# Mutating an antibody Fv against a bacterial translational repressor

A loop tryptophan, flanked by an asparagine and a glutamine, marks this site on the cytotoxic translational repressor of a bacterial toxin-antitoxin system. A helical face and another loop complete the surface. All structures here are modeled, so every binding effect is a prediction rather than a measurement.

Target: MKWIIETTKKAGKQLNKLPESARLAYFTLAKEMELYGPYRTNWQHYGKLKNSDDCYHCHIVSGKPTYVVCWEIQDKKLKILEVYYVGTHENVPY

Starting Fv: VH: EVQLVESGGGLVQPGGSLRLSCAASGLTLEDYDMSWVRQAPGKGLEWVSVFDDEGNTYNADSVKGRFTISRDNSKNTLYLQMNSLRAEDTAVYYCARILASQLLDVWGQGTTVTVSS VL: DIQMTQSPSSLSASVGDRVTITCRASQSDNKLVNWYQQKPGKAPKLLIYANSFLASGVPSRFSGSGSGTDFTLTISSLQPEDFAIYYCQEAYHSTYIITFGPGTKVDIK

Numbering runs sequentially along each chain. Each candidate is built on, and compared with, the working design, the best so far.

## Heavy-chain Ser101Tyr, light-chain Ser94Tyr

This candidate is predicted to bind worse and is dropped. In CDR-H3, Ser101 rests against target Thr28, whereas tyrosine reaches target Trp43. In CDR-L3, position 94 meets target Asn42 either way. Two new rings may crowd this loop, though neither is tested alone.

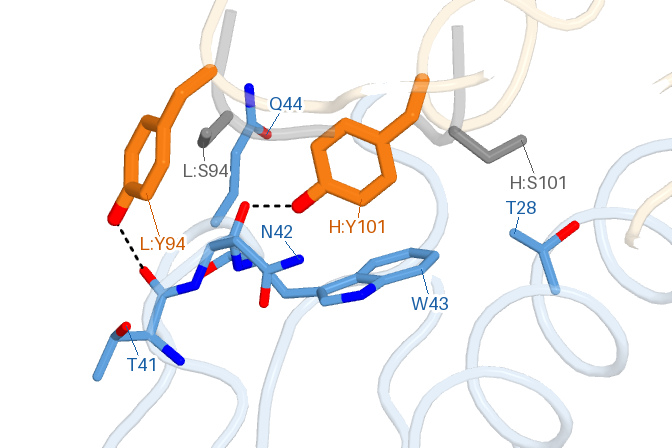
Heavy-chain Ser101Tyr and light-chain Ser94Tyr near target Thr28, Asn42 and Trp43, with old side chains gray, new ones orange and target residues blue. Each close-up shows one of several predicted models, with close polar atoms joined by dashes; only those that persist from model to model count as bonds in the text.

## Heavy-chain Ser101Gln, light-chain Phe53Tyr

The pair is expected to give a stronger binder and becomes the working design. Gln101 leaves target Thr28 to skim target Asn42, Trp43 and Gln44, a largely polar patch that may suit an amide. Light-chain Tyr53 keeps the CDR-L2 ring against target Phe27 and Lys31. Heavy-chain Ala100 takes up target Thr28, and heavy-chain Asp53 gains a hydrogen bond to target Gln44. The credit cannot be divided.

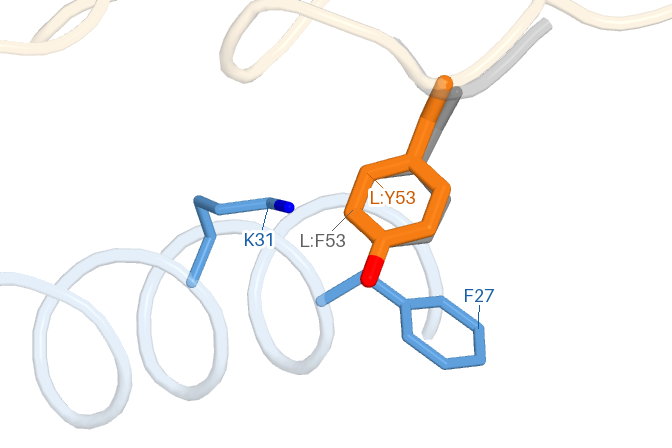
Light-chain Phe53Tyr beside target Phe27 and Lys31.

## Heavy-chain Leu99Trp, light-chain Ser56Leu

Predicted binding is far worse with these mutations, which are discarded. Leu99 in CDR-H3 sits against target Ser21 and Leu24, while Ser56 in CDR-L2 only grazes target Glu20. The candidate cannot be placed reliably. Tryptophan may be too bulky against the helix, though leucine near a glutamate could also contribute.

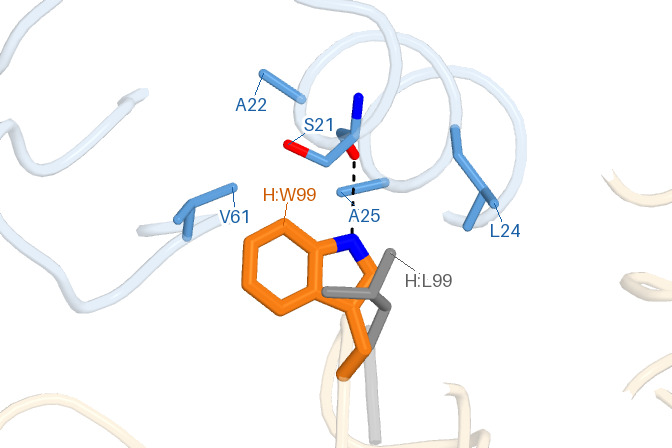
Heavy-chain Leu99Trp near target Ser21, Leu24 and Ala25.

## Heavy-chain Asp31Asn, heavy-chain Leu99Tyr

This combination is expected to be a much weaker binder and is set aside. Asp31 in CDR-H1 lies against target Gly63, and asparagine removes its charge. Tyrosine puts another ring where Leu99 meets target Ser21 and Leu24. No dependable complex emerges, which hints at a size limit at 99 without isolating it.

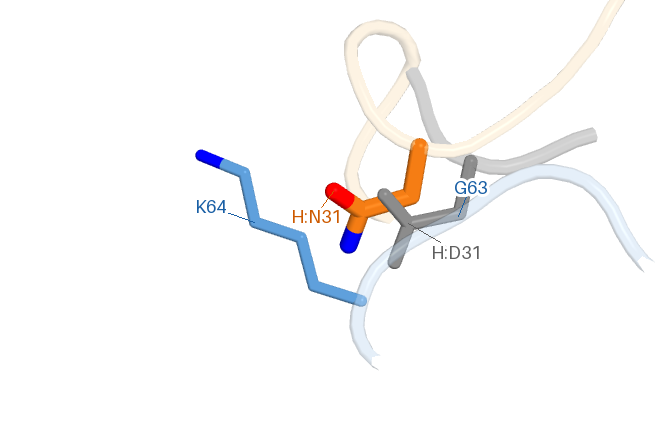
Heavy-chain Asp31Asn near target Gly63 and Lys64.

## Light-chain Leu32Lys

With lysine here, the Fv is predicted to bind far worse, so leucine stays. Leu32 in CDR-L1 covers target Thr28, Lys31 and Glu32, and the variant's position on the target is uncertain. Despite the nearby glutamate, this spot probably wants a nonpolar shape against the carbon stems of those side chains.

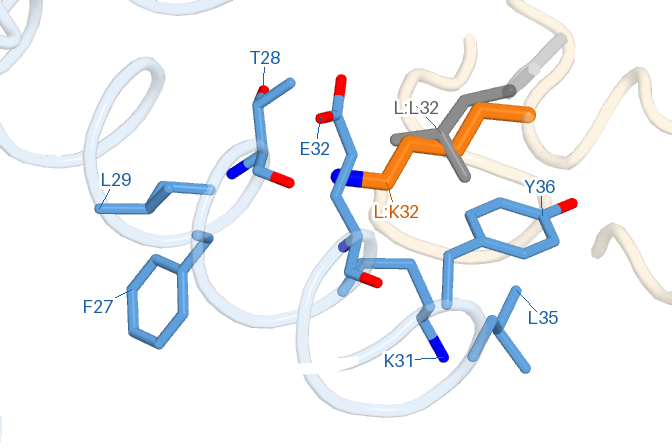
Light-chain Leu32Lys, laid onto the earlier design's pose, near target Thr28, Lys31 and Glu32.

## Heavy-chain Glu54Leu, heavy-chain Leu99Val

Predicted binding is about the same, and the working design stands. In CDR-H2, Glu54 brushes target His45, while leucine finds no lasting partner. Val99 keeps target Ser21 and trades target Leu24 for Ala25, and heavy-chain Tyr32 gains a hydrogen bond to that serine. A smaller aliphatic residue appears tolerable at 99.

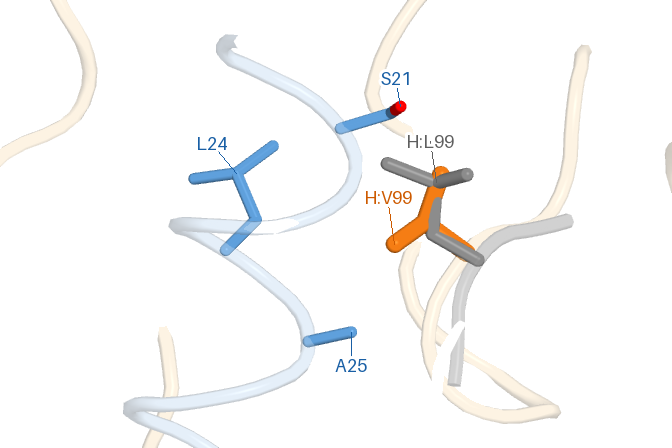
Heavy-chain Leu99Val against target Ser21, Leu24 and Ala25.

## Light-chain Leu32Val, light-chain Ala50Leu

A far weaker binder is expected from this pair, and neither mutation is kept. Leu32 and CDR-L2 Ala50 both touch target Lys31, and the candidate has no trustworthy binding geometry. Valine may fall short of the helix, leucine at 50 may crowd it, or both.

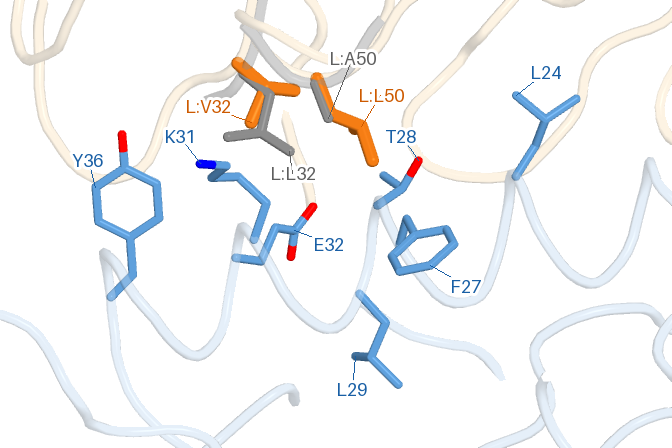
Light-chain Leu32Val and Ala50Leu, laid onto the earlier design's pose, near target Phe27, Thr28, Lys31 and Glu32.

## Heavy-chain Asp105Leu, light-chain Tyr49His

Together these are predicted to bind much worse and are dropped. Framework Tyr49 leans on target Leu24, which CDR-H3 Asp105 only grazes. The variant cannot be positioned with confidence. Histidine may cover this hydrophobic patch poorly, or losing the aspartate may unsettle the base of CDR-H3.

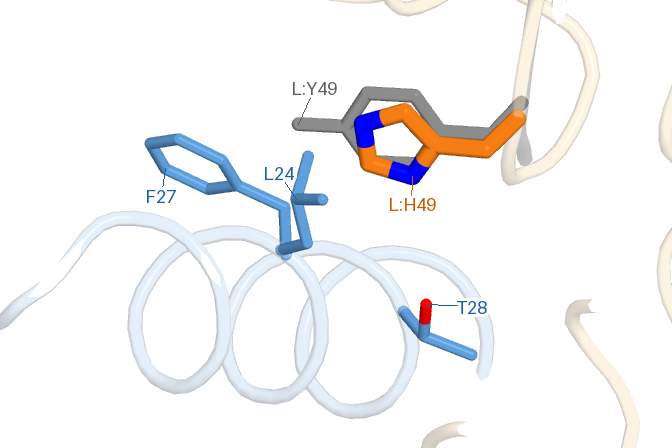
Light-chain Tyr49His near target Leu24, Phe27 and Thr28.

## Heavy-chain Arg97Thr, heavy-chain Gln102Asn

This CDR-H3 pair is expected to bind far more weakly and is rejected. Arg97 skims target Ser21 and Gln102 hydrogen-bonds to target Glu32, but neither replacement holds a contact. Asparagine, one carbon shorter, probably cannot reach the glutamate. Arg97 may also support the loop's shape.

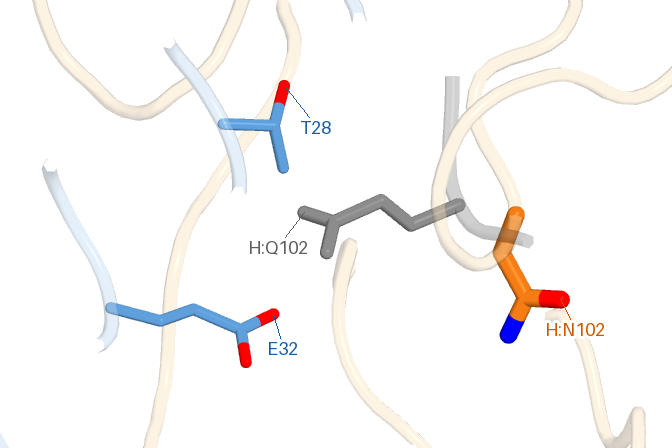
Heavy-chain Gln102Asn near target Thr28 and Glu32.

## Heavy-chain Asp53Ile

Isoleucine is predicted to bind better and enters the working design. Asp53 in CDR-H2 hydrogen-bonds to target Gln44 and Ser62, whereas Ile53 simply rests against Gln44. Light-chain Tyr49 gains contact with target Phe27, and light-chain His93 a hydrogen bond to target Asn42. The aspartate's bonds may not have repaid the cost of pulling a charge away from water.

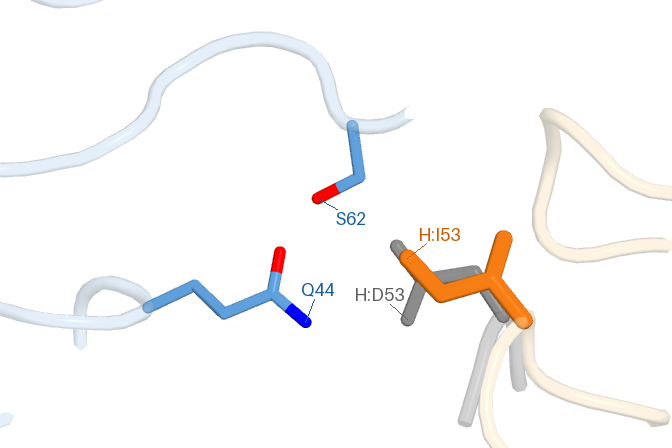
Heavy-chain Asp53Ile beside target Gln44 and Ser62.

## Heavy-chain Glu30Ser, light-chain Asn30Ile

The candidate is expected to be a weaker binder and is not kept. Heavy-chain position 30, in CDR-H1, has no persistent contact either way. Light-chain Ile30, in CDR-L1, keeps asparagine's contact with target Tyr36 and adds a hydrogen bond through its backbone. However, heavy-chain Gln102 loses target Thr28 and Glu32, which may outweigh the gains.

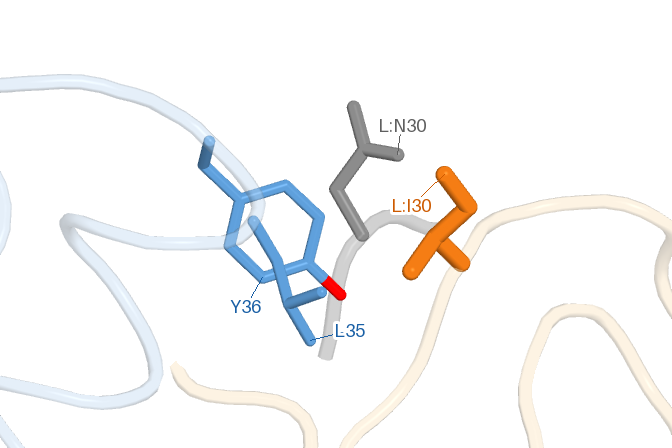
Light-chain Asn30Ile beside target Leu35 and Tyr36.

## Light-chain Leu32Ile

This isomer swap is predicted to bind worse, and Leu32 remains. Leucine fits against target Lys31 and Glu32, while isoleucine only brushes them and their neighbors. Heavy-chain Gln102 also loses target Thr28. Since size and hydrophobicity hardly change, the position of the branch seems to matter.

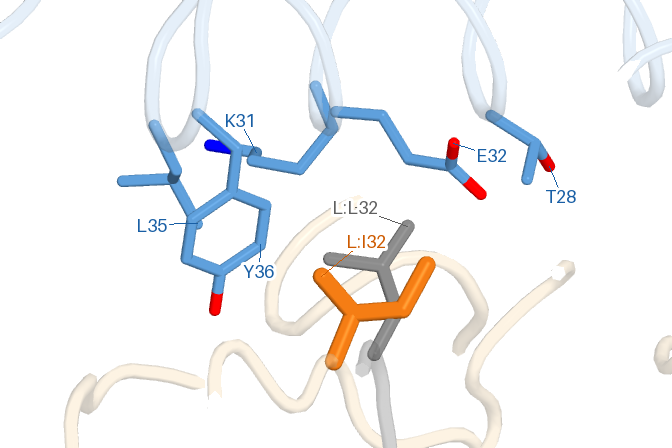
Light-chain Leu32Ile near target Thr28, Lys31, Glu32 and Tyr36.

## Heavy-chain Gln102Phe

A weaker binder is expected with phenylalanine, so glutamine stays. Gln102 lies against target Thr28 and hydrogen-bonds to target Glu32. The ring cannot donate that bond and settles on no partner. Heavy-chain Gln101 picks up target Thr28, Asn42 and Trp43, apparently without compensating.

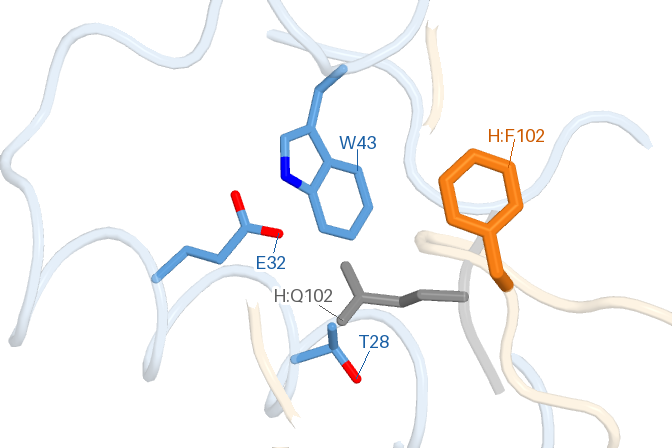
Heavy-chain Gln102Phe near target Thr28, Glu32 and Trp43.

## Heavy-chain Leu103Gln, light-chain Leu32Asn

These mutations are predicted to bind far worse and are discarded. Leu103 in CDR-H3 lightly touches target Leu24 and Thr28, and Leu32 fits against target Lys31 and Glu32. With both made polar, no reliable complex forms in the model. Earlier results make position 32 the likelier cause, though it is not isolated.

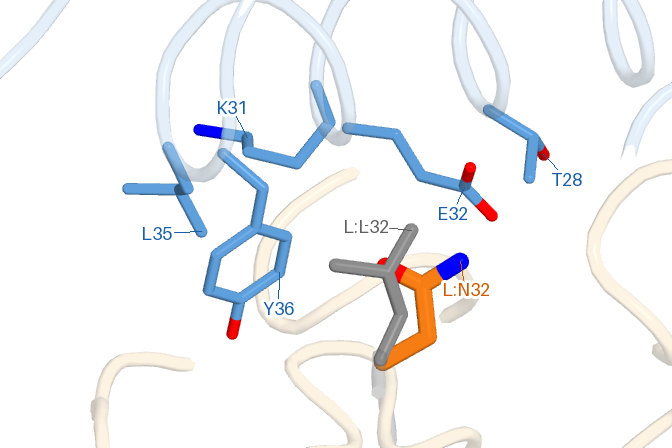
Light-chain Leu32Asn, laid onto the earlier design's pose, near target Thr28, Lys31 and Glu32.

## Light-chain Asn30Val

Valine is expected to give a weaker binder and is dropped. Asn30 lies against target Tyr36, which Val30 hardly reaches, and light-chain His93 loses its hold on target Asn42. Taken with the isoleucine candidate, this suggests that a β-branched hydrophobic residue suits the position less well than asparagine.

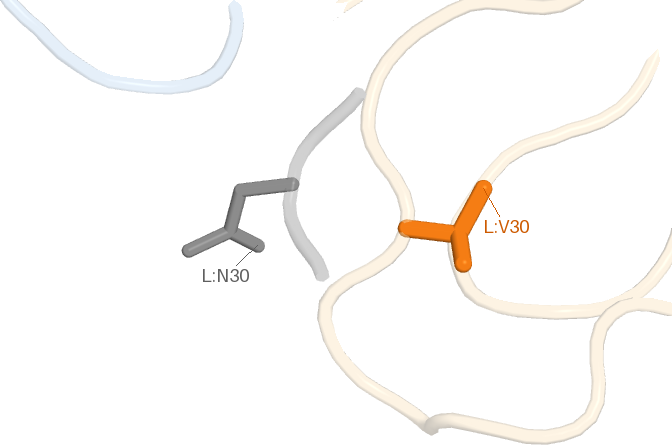
Light-chain Asn30Val, with the old binder laid onto the new pose and no target residue close enough to draw.

## Heavy-chain Leu99His

Histidine is predicted to bind far worse, and Leu99 is retained. His99 hydrogen-bonds to the backbone of target Ser21 and shifts from target Leu24 to Ala25. Meanwhile heavy-chain Gln102 loses target Thr28 and Glu32. Valine made the same shift with little predicted effect, so the polar ring itself probably disturbs how CDR-H3 sits.

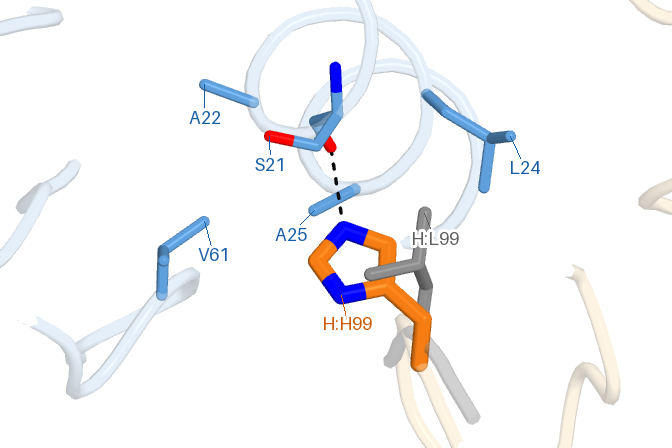
Heavy-chain Leu99His against target Ser21, Leu24 and Ala25.

## Heavy-chain Ala100Gly

Removing this methyl group is expected to make a much weaker binder, so alanine stays. Ala100 nestles among target Ala25, Thr28 and Trp43, whereas glycine only skims the tryptophan. Hydrogen bonds from heavy-chain Gln102 to target Glu32 and light-chain His93 to target Asn42 also disappear. Glycine likely leaves a gap and loosens CDR-H3.

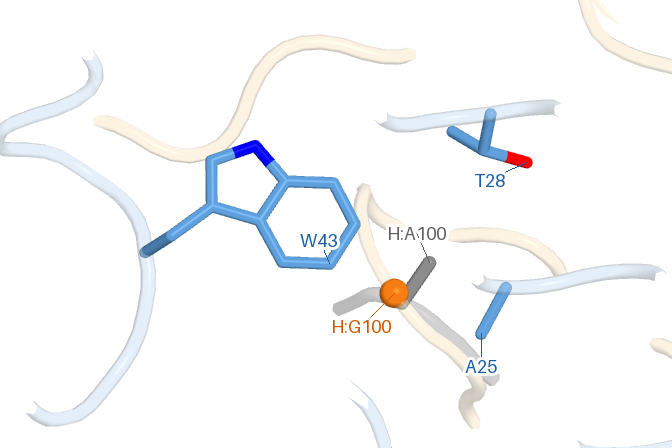
Heavy-chain Ala100Gly among target Ala25, Thr28 and Trp43.

## Heavy-chain Leu103Thr, light-chain His93Tyr

This pair is predicted to bind better and is carried forward. Thr103 settles against target Leu24, which leucine only grazed. In CDR-L3, Tyr93 keeps contact with target Asn42 but gives up histidine's hydrogen bond. Heavy-chain Gln101 now bonds to that asparagine's backbone, and light-chain Ser56 to target Glu20. The Fv may be seated more snugly, though neither mutation can be credited alone.

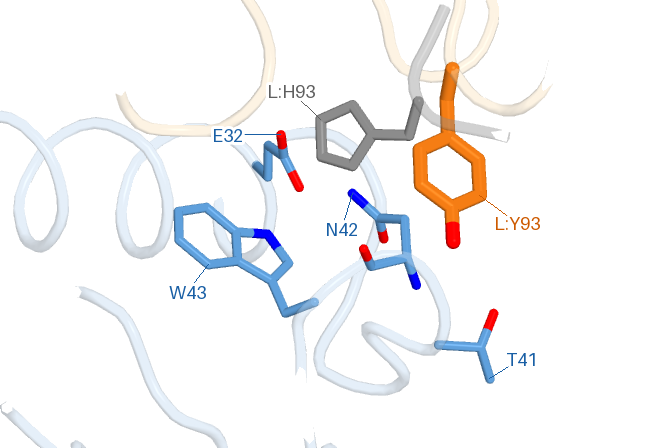
Light-chain His93Tyr near target Asn42 and Trp43.

## The resulting design

The best design carries heavy-chain Asp53Ile, Ser101Gln and Leu103Thr with light-chain Phe53Tyr and His93Tyr. It is predicted to bind far better than the start, with a confidently modeled interface.

Final Fv: VH: EVQLVESGGGLVQPGGSLRLSCAASGLTLEDYDMSWVRQAPGKGLEWVSVFDIEGNTYNADSVKGRFTISRDNSKNTLYLQMNSLRAEDTAVYYCARILAQQTLDVWGQGTTVTVSS VL: DIQMTQSPSSLSASVGDRVTITCRASQSDNKLVNWYQQKPGKAPKLLIYANSYLASGVPSRFSGSGSGTDFTLTISSLQPEDFAIYYCQEAYYSTYIITFGPGTKVDIK

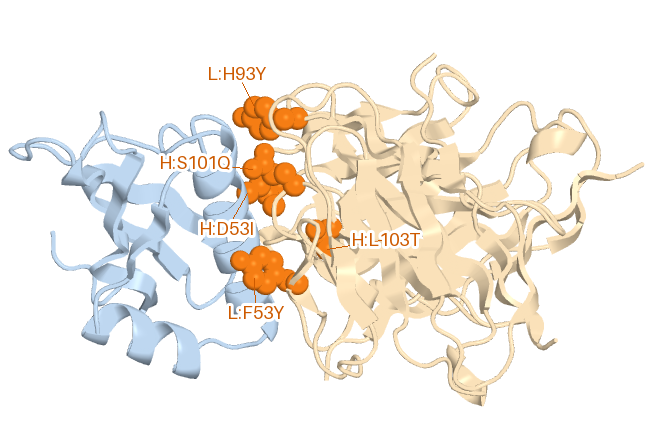
The final complex, with the target pale blue, the binder pale orange and side chains that differ from the start as orange spheres.

## What the predictions favor

Along the target helix, the predictions favor close-fitting side chains: leucine or perhaps valine at heavy-chain 99 by target Ser21, alanine at heavy-chain 100 between target Thr28 and Trp43, and leucine at light-chain 32 against target Lys31 and Glu32. Heavy-chain Gln102 supplies a hydrogen-bond donor long enough to reach that glutamate. Light-chain Tyr49 and Tyr53 offer aromatic cover for target Leu24, Phe27 and Lys31, and light-chain Asn30 meets target Tyr36.

At the target's tryptophan loop, isoleucine is favored over aspartate at heavy-chain 53, against target Gln44. Heavy-chain Gln101 and light-chain Tyr93 engage target Asn42, although they, like heavy-chain Thr103 and light-chain Tyr53, are supported only as halves of pairs.

The predictions argue against rings at heavy-chain 99, glycine at 100, a shorter or aromatic residue at 102, β-branched residues at light-chain 30, and every replacement tried for light-chain Leu32. A new hydrogen bond is no guarantee of improvement when it comes at the expense of the existing fit.